Substitutions in an antibody Fv against a Halanaerobium DUF2958 family protein

Target, a DUF2958 family protein from Halanaerobium (possibly a single domain of it): MKLLTKEIEKKLPAIEEAKNSENCIVQVKYFHPLSSWTWYVAGYTDDHFWGLVDGDFLETGLISLEELKSVKLLGLGVERDLHFEPKPMSEVRKEIQKTRR

Starting Fv, with VH and VL each numbered sequentially: VH: EVQLVESGGGLVKPGGSLKLSCAASGFTSSYFIMSWVRQTPEKRLEWVAMIIEKVGETYYPDSVKGRFTISRDNAKNTLYLQMSSLRSEDTAMYYCARSNFFNYLKYWGQGTLVTVSS VL: DIQMTQSPASQSASLGESVTITCLASQTVDNLLAWYQQKPGKSPQLLIYAASRLEDGVPSRFSGSGSGTKFSFKISSLQAEDFVSYYCQQRFTVPFTFGGGTKLEIK

Structure prediction before any mutation:
């Protein structure tokens, strides 16, 4: 599966711009079929993504496209959620907090 | 601060059974990949079980398959290792460990000692 | 099962020196290899993942390289706290096998 398309790349602001936005827009969601870790990406610069990471903790973080491509568990890799609709990061945080039990 | 704490180790005779526990705290996600890893008296490390919570799948090496069962109680945030038909070669320090995003064992408990002896 | 042959089993060195530890896999594990440090009486701690990537908080004197079947782990400018044990582990396929370990001792 192609993780970064030219269409998605055009929608993503630079990381510095996304970090400085009061309510940046999450444009793409990456996940692994066998893991609960989810990347909600709002910025992209020089092969690096920035966004909200729902993993061991809920926090913002950086990850490179190459790092995402390198994740492998039992032969399965990271996938892009094709049904994810862009929304403000604040809305994503609220949705995650409602489902964490 | 995150923490994994094993318990339930002890002395058991060959053929006996023992259930280990691993209490997890400080993590905000409920879905994870957990493993048990043991260290023998000769200091060899051996992976002995993995559970992938999201799909409920479990994995074991042939050396323990059929004798060990990894499981989890989500309500108690506790991982278990049920061990049966224990042998002297099962004597080890047993660690629970949690995988990071890249499927590497980032978080480890301090271990619980299991001694299988007559 | 993938056999991980780690060498040397034991190594003496002095403060400030560099050492290299090797792991050989019996078949390819791509770059899905970890290096752990274990201090006496403590659990293992992840140092390097994906063969060459440093875990957060790990000093830059630690490095790893390799892919496929041959992997190297290097400590540059040895510090007193580095004279402990090190293990590799492949994460390519179950069972996730470890190397036999290397104990690093001060001369």
């Amino acid at each position: 599966m192609k993780l970064l398309t030219k269409e998605i790349e055009k929608k993503l602001p630079a990381i510095e711009e996304a970090k400085n936005s009061e309510n940046c827009i999450v444009q793409v969601k990456y996940f692994h079929p066998l893991s609960s870790w989810t990347w909600y990406v709002a910025g992209y610069t020089d092969d690096h993504f920035w966004g909200l990471v729902d993993g061991d903790f809920l926090e913002t973080g950086l990850i490179s496209l190459e790092e995402l491509k390198s994740v492998k568990l039992l032969g399965l890799g990271v996938e892009r959620d094709l049904h994810f609709e862009p929304k403000p990061m604040s809305e994503v945080r609220k949705e995650i907090q409602k489902t964490r039990r | 601060e995150v923490q994994l704490v094993e318990s339930g180790g002890g002395l058991v005779k060959p053929g006996g059974s023992l259930k280990l526990s691993c209490a997890a705290s400080g993590f905000t996600s409920s879905y994870f990949i957990m493993s048990w890893v043991r260290q023998t008296p000769e200091k060899r490390l051996e992976w002995v079980a993995m559970i992938i919570e999201k799909v409920g799948e479990t994995y074991y090496p042939d050396s323990v398959k059929g004798r060990f069962t990894i499981s989890r109680d989500n309500a108690k945030n506790t991982l278990y290792l049920q061990m049966s038909s224990l042998r002297s070669e099962d004597t080890a320090m047993y660690y629970c460990a949690r995988s990071n995003f890249f499927n590497y064992l980032k978080y480890w408990g301090q271990g619980t000692l299991v001694t299988v002896s007559s | 099962d993938i056999q991980m042959t780690q060498s040397p089993a034991s190594q003496s060195a002095s403060l400030g020196e560099s050492v290299t530890i090797t792991c050989l896999a019996s078949q390819t594990v791509d770059n899905l290899l970890a290096w752990y440090q274990q201090k006496p009486g403590k659990s293992p701690q992840l140092l390097i993942y994906a063969a060459s990537r440093l875990e957060d908080g790990v000093p830059s004197r630690f490095s790893g390289s390799g892919s496929g079947t041959k992997f190297s782990f290097k400590i540059s400018s040895l510090q007193a706290e580095d004279f402990v044990s090190y293990y590799c582990q492949q994460r390519f396929t179950v069972p996730f096998t470890f190397g036999g370990g290397t104990k690093l001792e001060i001369k």

All structures and effects on binding described here were predicted by computer, and none was measured.

Step 1. VH K54L + VH S99R was computed to be unfavorable relative to the starting design, the first incumbent. In CDR-H2, VH K54 had lain along the target loop at P33, L34 and S35 and hydrogen-bonded to the backbone of H32 and S35. Leucine kept the packing on target L34 and S35 but had no amino group for those bonds. In CDR-H3, the arginine exchanged a marginal contact with target D56 for a hydrogen bond to S35. Losing the lysine's hold on the backbone was a plausible cost, although the two substitutions were not separated.

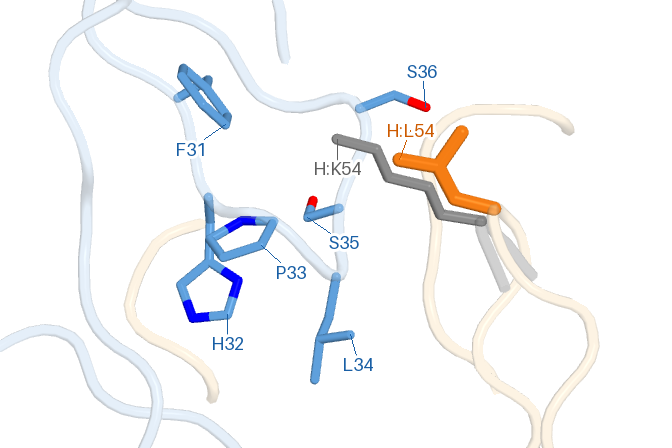
VH K54L beside target residues F31 to S36, with the old side chain in gray, the new one in orange and the target's residues in blue. Throughout, dashed lines are the polar contacts of just the one model drawn; the text goes by what most predictions agree on, which may be fewer bonds.

Step 2. VL V94S, in CDR-L3, was predicted to be unfavorable. The valine had only grazed target L74, and serine made no consistent contact with the target. Elsewhere, VH T28 lost hydrogen bonds to target D56 and R100, and VH V55 came off target L34. A small polar group is a poor partner for leucine, though so slight a local contact did not readily explain those distant changes.

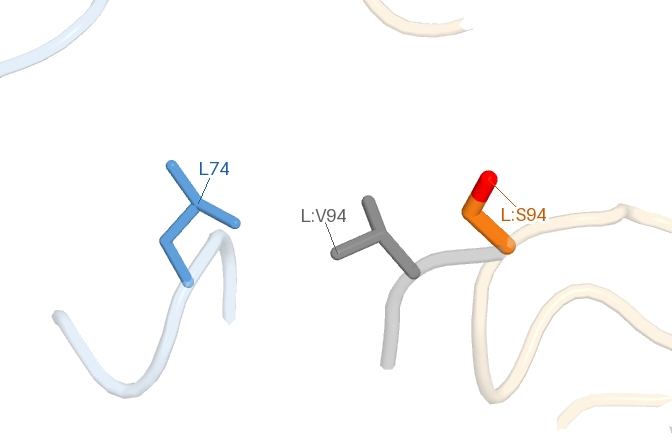
VL V94S with target L74.

Step 3. VH Y107W came out neutral in the calculation, and the incumbent stayed. The tyrosine, at the end of CDR-H3, had rested against target D56, whereas the larger indole only brushed D56 and F57. VH T28 also lost its hydrogen bond to the side chain of target R100. The added aromatic surface apparently found nothing useful to cover.

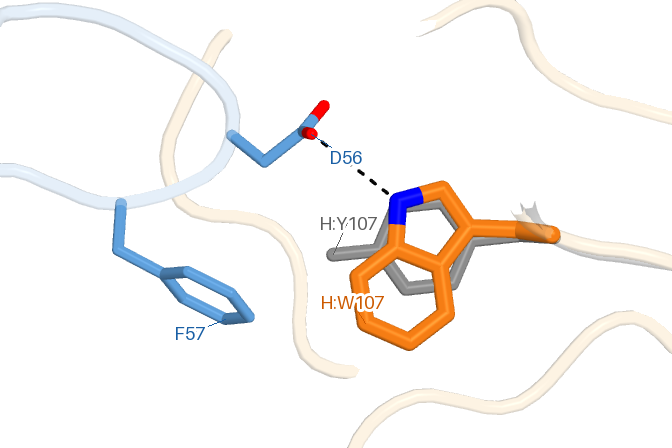
VH Y107W with target D56 and F57.

Step 4. For VH F101K, the computed effect was again neutral, so it was not kept. This CDR-H3 phenylalanine had sat in a hydrophobic patch formed by target W37, W39, I63, L68, V71 and V78. Of these, lysine retained only W37, but it packed against target E67 and formed a salt bridge with it, while VL D30 and VL L32 lost touch with target K72. Either the new ion pair compensated, or the ring was worth less than its extensive contacts suggested.

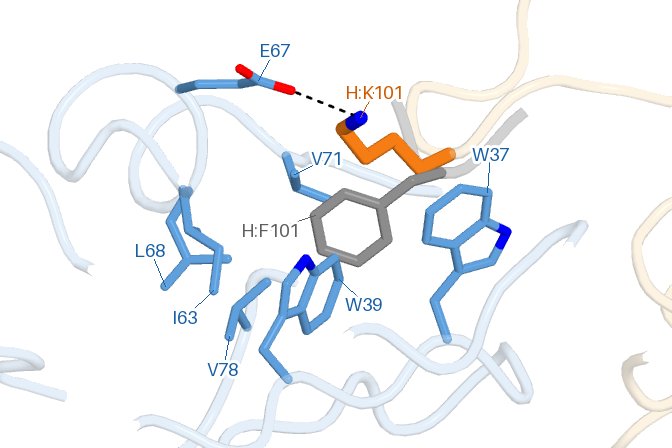
VH F101K among target W37, W39, I63, E67, L68, V71 and V78.

Step 5. The pair VH I52L + VH F101Y was computed to be unfavorable. In CDR-H2, the leucine kept isoleucine's contact with target L34 and added L73. The tyrosine held on to target W37 and W39 but left the aliphatic part of the patch, perhaps because its hydroxyl was awkward to bury there. VH K54 also lost its bond to the target H32 backbone and its packing on P33, as had happened when it was replaced in step 1. Either substitution could have been responsible.

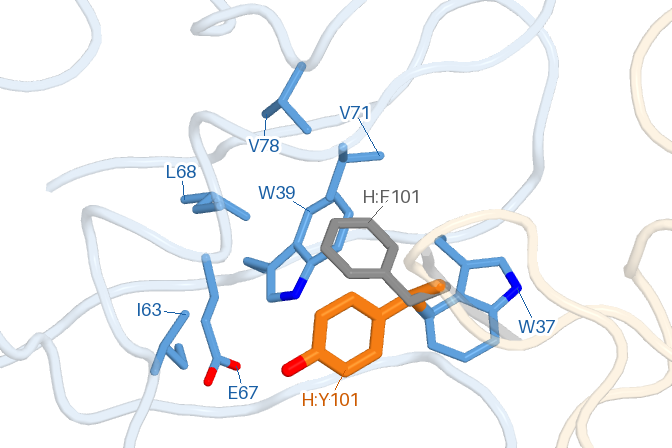
VH F101Y with target W37, W39, I63, E67, L68, V71 and V78.

Step 6. VH T28Y left predicted binding essentially unchanged and was set aside. In CDR-H1, the threonine had packed on target F57 and hydrogen-bonded to D56, L58 and R100, using both its hydroxyl and its main chain. Tyrosine preserved the backbone-to-backbone bond with target D56 and lay against F57, L58 and R100. Packing seemed to make up for the lost polar contacts.

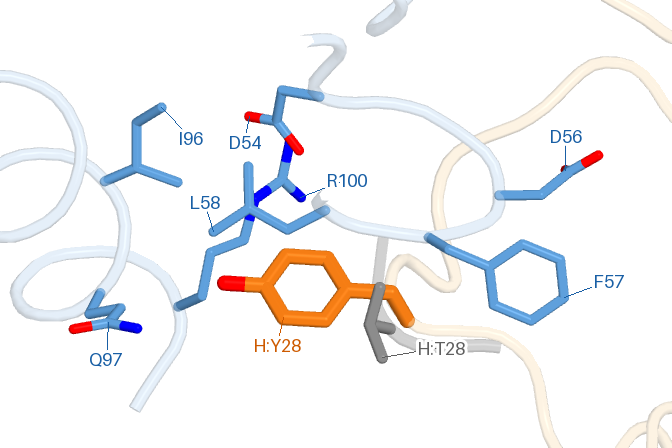
VH T28Y near target D56, F57, L58 and R100.

Step 7. VH Y107I was computed to be neither favorable nor unfavorable, and the tyrosine remained. Isoleucine reduced the packing on target D56 to a glancing contact. Together with the tryptophan result, this suggested that the position contributed little to the interface.

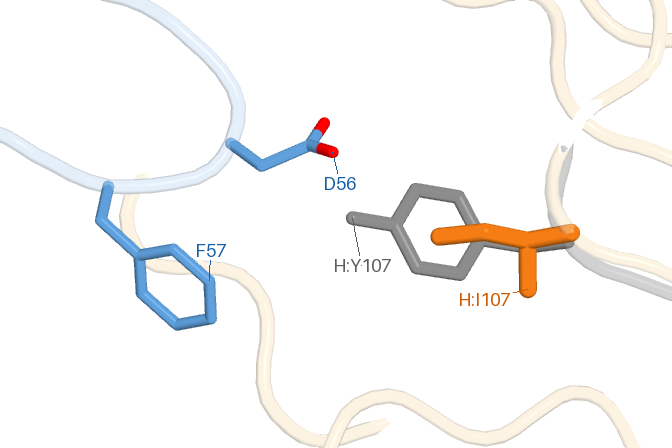
VH Y107I with target D56 and F57.

Step 8. The calculation found no real change with VH T28N, leaving the incumbent in place. Asparagine gave up threonine's hydrogen bonds to target L58 and R100, gained one to D54, and packed on D56, F57 and R100. As with tyrosine, the main-chain bond to target D56 survived, which may explain why such different side chains were tolerated.

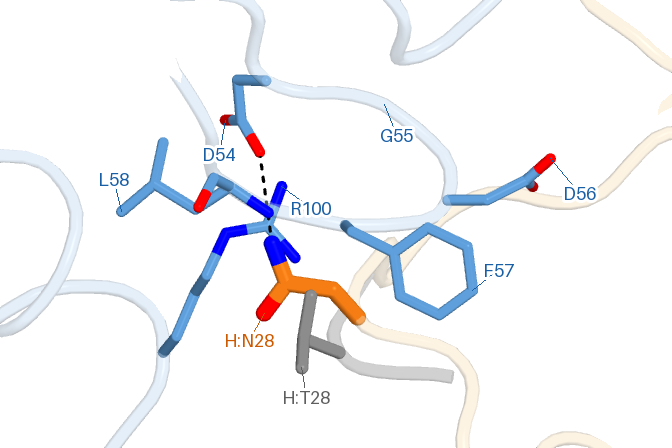
VH T28N with target D54, D56, F57, L58 and R100.

Step 9. An unfavorable effect was computed for VH R98Y. The arginine, at the base of CDR-H3, had formed a salt bridge with target D56. Tyrosine still hydrogen-bonded to that aspartate and packed against it, but could not complement its charge. VH Y107 also slipped off target D56, and VH F101 and VH F102 off target I63. The charge pair probably mattered both in itself and in seating the loop.

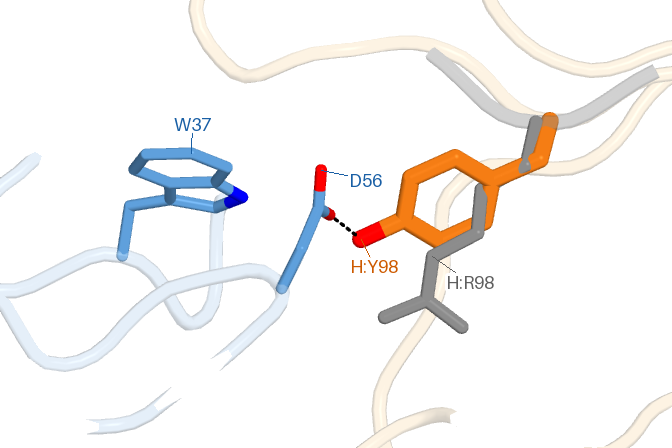
VH R98Y with target W37 and D56.

Step 10. VH Y31D + VL L32G was computed to be strongly unfavorable. VH Y31, in CDR-H1, had packed on target S36 and bonded to it through its own backbone, while VL L32, in CDR-L1, had packed on target K72. The variant could not be placed on the target with confidence, so its contacts were unknown. Removing packing from both chains at once may have been too much, but the blame could not be divided.

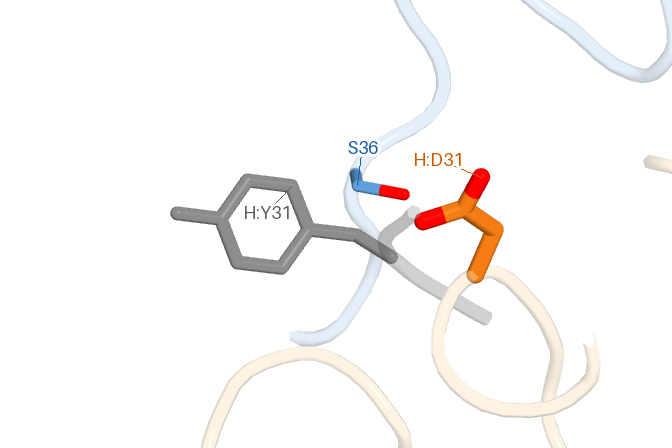
VH Y31D with target S36.

Step 11. VH F102Q was computed to be favorable and gave a new incumbent. The CDR-H3 phenylalanine had packed on target I63, E67 and V71, and glutamine replaced those contacts with a hydrogen bond to E67, on a target helix. The neighboring VH F101 traded contact with target I63 for E67. An amide likely suited this acidic edge of the hydrophobic patch better than a ring that could offer the carboxylate no hydrogen bond.

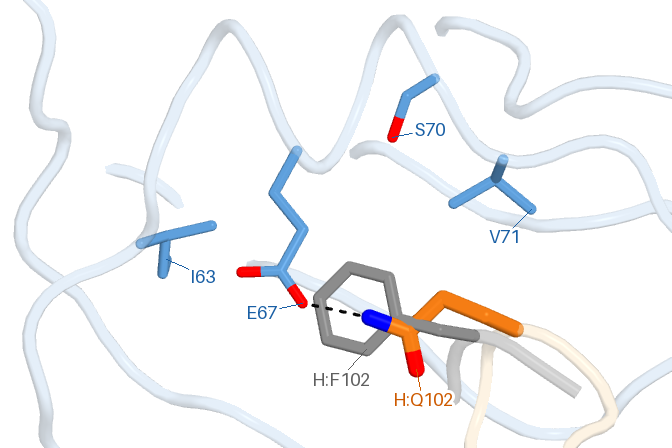
VH F102Q with target I63, E67, S70 and V71.

Step 12. Against this incumbent, VH Y31K was predicted to be unfavorable. The tyrosine's contacts with target S36 disappeared, and the lysine ended up near the like charge of target R100. VH F32 now packed on target W37 and D56, but VH V2 left target F57, VH F27 left target D56, and VH T28 lost its main-chain bond to D56. Repulsion may have helped shift CDR-H1. Since aspartate had also fared badly here, albeit in a pair, loss of the ring may have mattered as well.

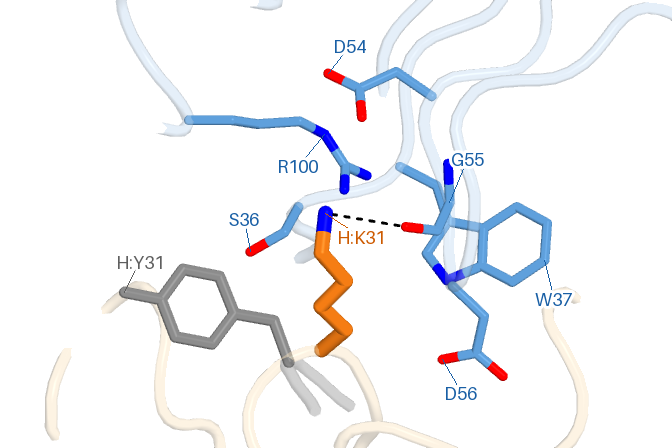
VH Y31K with target S36, W37, D56 and R100, the old binder superimposed on the new pose.

Step 13. With VH T28E the computed effect was favorable, and it joined VH F102Q in the incumbent. Glutamate kept the main-chain bonds to target D56 and R100, the bond to the L58 backbone and the packing on F57, while shedding threonine's other bonds to D56 and R100. No new contact explained the gain. A negative charge near target R100, which neither tyrosine nor asparagine supplied, might have helped, although no salt bridge was seen.

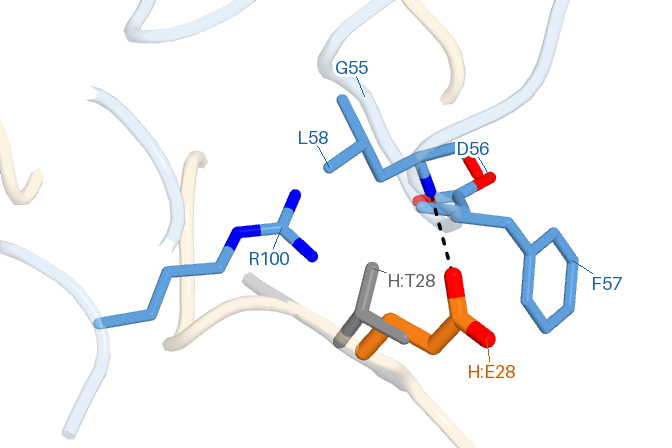
VH T28E with target G55, D56, F57, L58 and R100.

Step 14. VH F101A + VL V94L was computed to be favorable, and both were carried forward. The phenylalanine had by now been packing on target W37, W39, E67 and V71, and alanine touched only W37. The leucine packed properly on target L74, which valine had barely reached, and VL D30 lost its salt bridge to target K72. Better reach toward L74 would fit the poor showing of serine in step 2, and a dispensable ring would fit step 4. Neither substitution was tested alone, however.

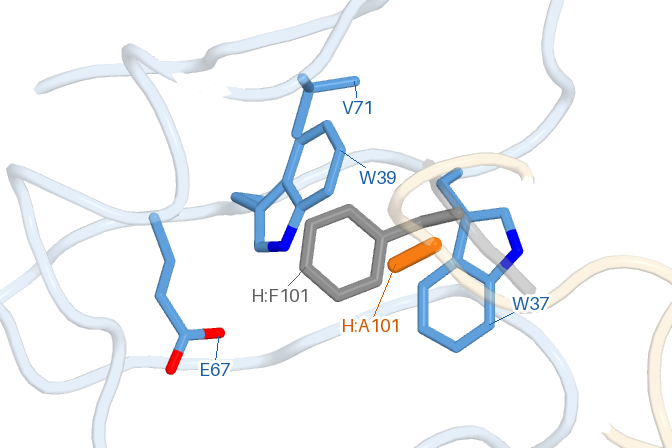
VH F101A with target W37, W39, E67 and V71.

Step 15. VL S52K made no appreciable difference to predicted binding and was not retained. Neither serine nor lysine at this CDR-L2 position made a steady contact with the target, so the added charge presumably had no partner.

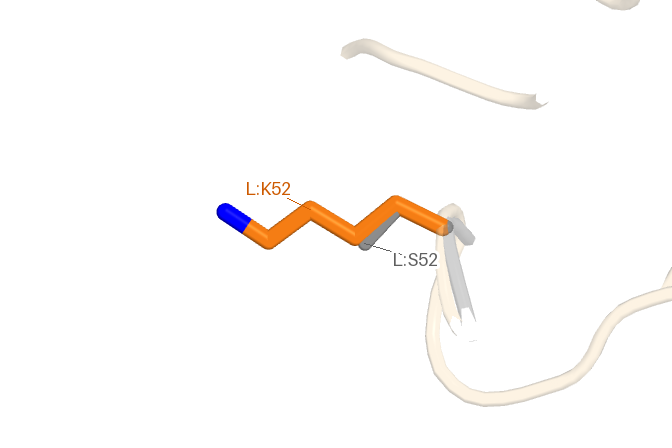
VL S52K, with no target residue close enough to be drawn.

Step 16. VH N100R + VL R53F was computed to be strongly unfavorable. In CDR-H3, the asparagine had scarcely touched target W37, whereas arginine packed on it and formed a salt bridge with target D56. In CDR-L2, phenylalanine replaced the salt bridge between VL R53 and target E67 with packing on target E66 and E67. A nonpolar ring against these carboxylates was a likely liability, but the new arginine may also have competed with VH R98 for target D56. Contacts gained elsewhere, with target P33, W39 and L73, did not rescue the pair.

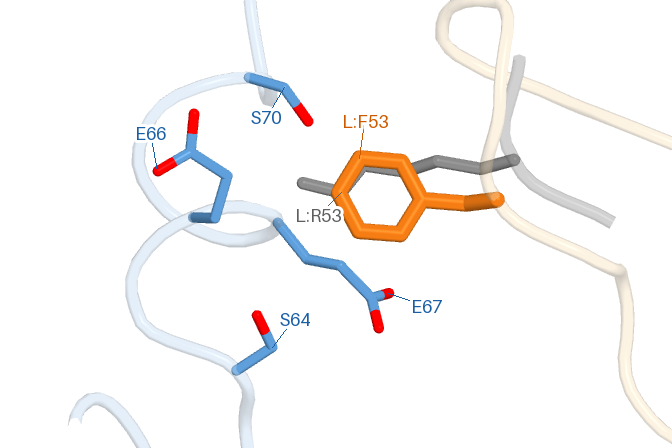
VL R53F with target S64, E66, E67 and S70.

The best design was the incumbent from step 14, carrying VH T28E + VH F101A + VH F102Q + VL V94L. It was computed to be far more favorable than the start, with a confidently predicted interface. In that model VL Y49 hydrogen-bonded to target E67, and VH Q102 no longer made a clear contact, so the glutamine's benefit may not have rested on its own hydrogen bond.

Final sequence: VH: EVQLVESGGGLVKPGGSLKLSCAASGFESSYFIMSWVRQTPEKRLEWVAMIIEKVGETYYPDSVKGRFTISRDNAKNTLYLQMSSLRSEDTAMYYCARSNAQNYLKYWGQGTLVTVSS VL: DIQMTQSPASQSASLGESVTITCLASQTVDNLLAWYQQKPGKSPQLLIYAASRLEDGVPSRFSGSGSGTKFSFKISSLQAEDFVSYYCQQRFTLPFTFGGGTKLEIK

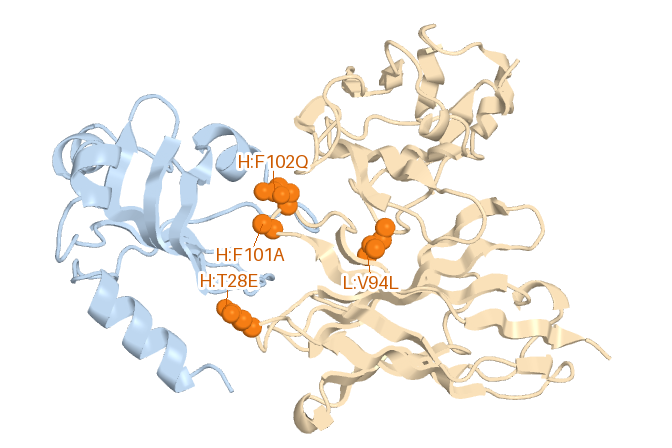
The final complex, with the target in pale blue, the binder in pale orange and the side chains that differ from the start as orange spheres.

The predictions favored a binder that met the target's acidic residues with charged or polar partners: arginine at VH 98 for target D56, arginine at VL 53 for target E67, and glutamine over phenylalanine at VH 102. In CDR-H1 they favored tyrosine at VH 31, beside target S36, and an intact main-chain bond from VH 28 to target D56, with glutamate the best side chain tried there. The target loop from H32 to S35 was held by lysine at VH 54, with VH I52 and VH V55 on target L34. Leucines at VL 32 and VL 94 covered target K72 and L74, although the evidence for these leucines, and for VH K54 and VL R53, came largely from paired substitutions. Alanine sufficed at VH 101, and changes at VH 107 and VL 52 offered nothing. The predictions argued against replacing the salt-bridging arginines with aromatic rings, putting a charge at VH 31, or placing a small polar residue opposite target L74.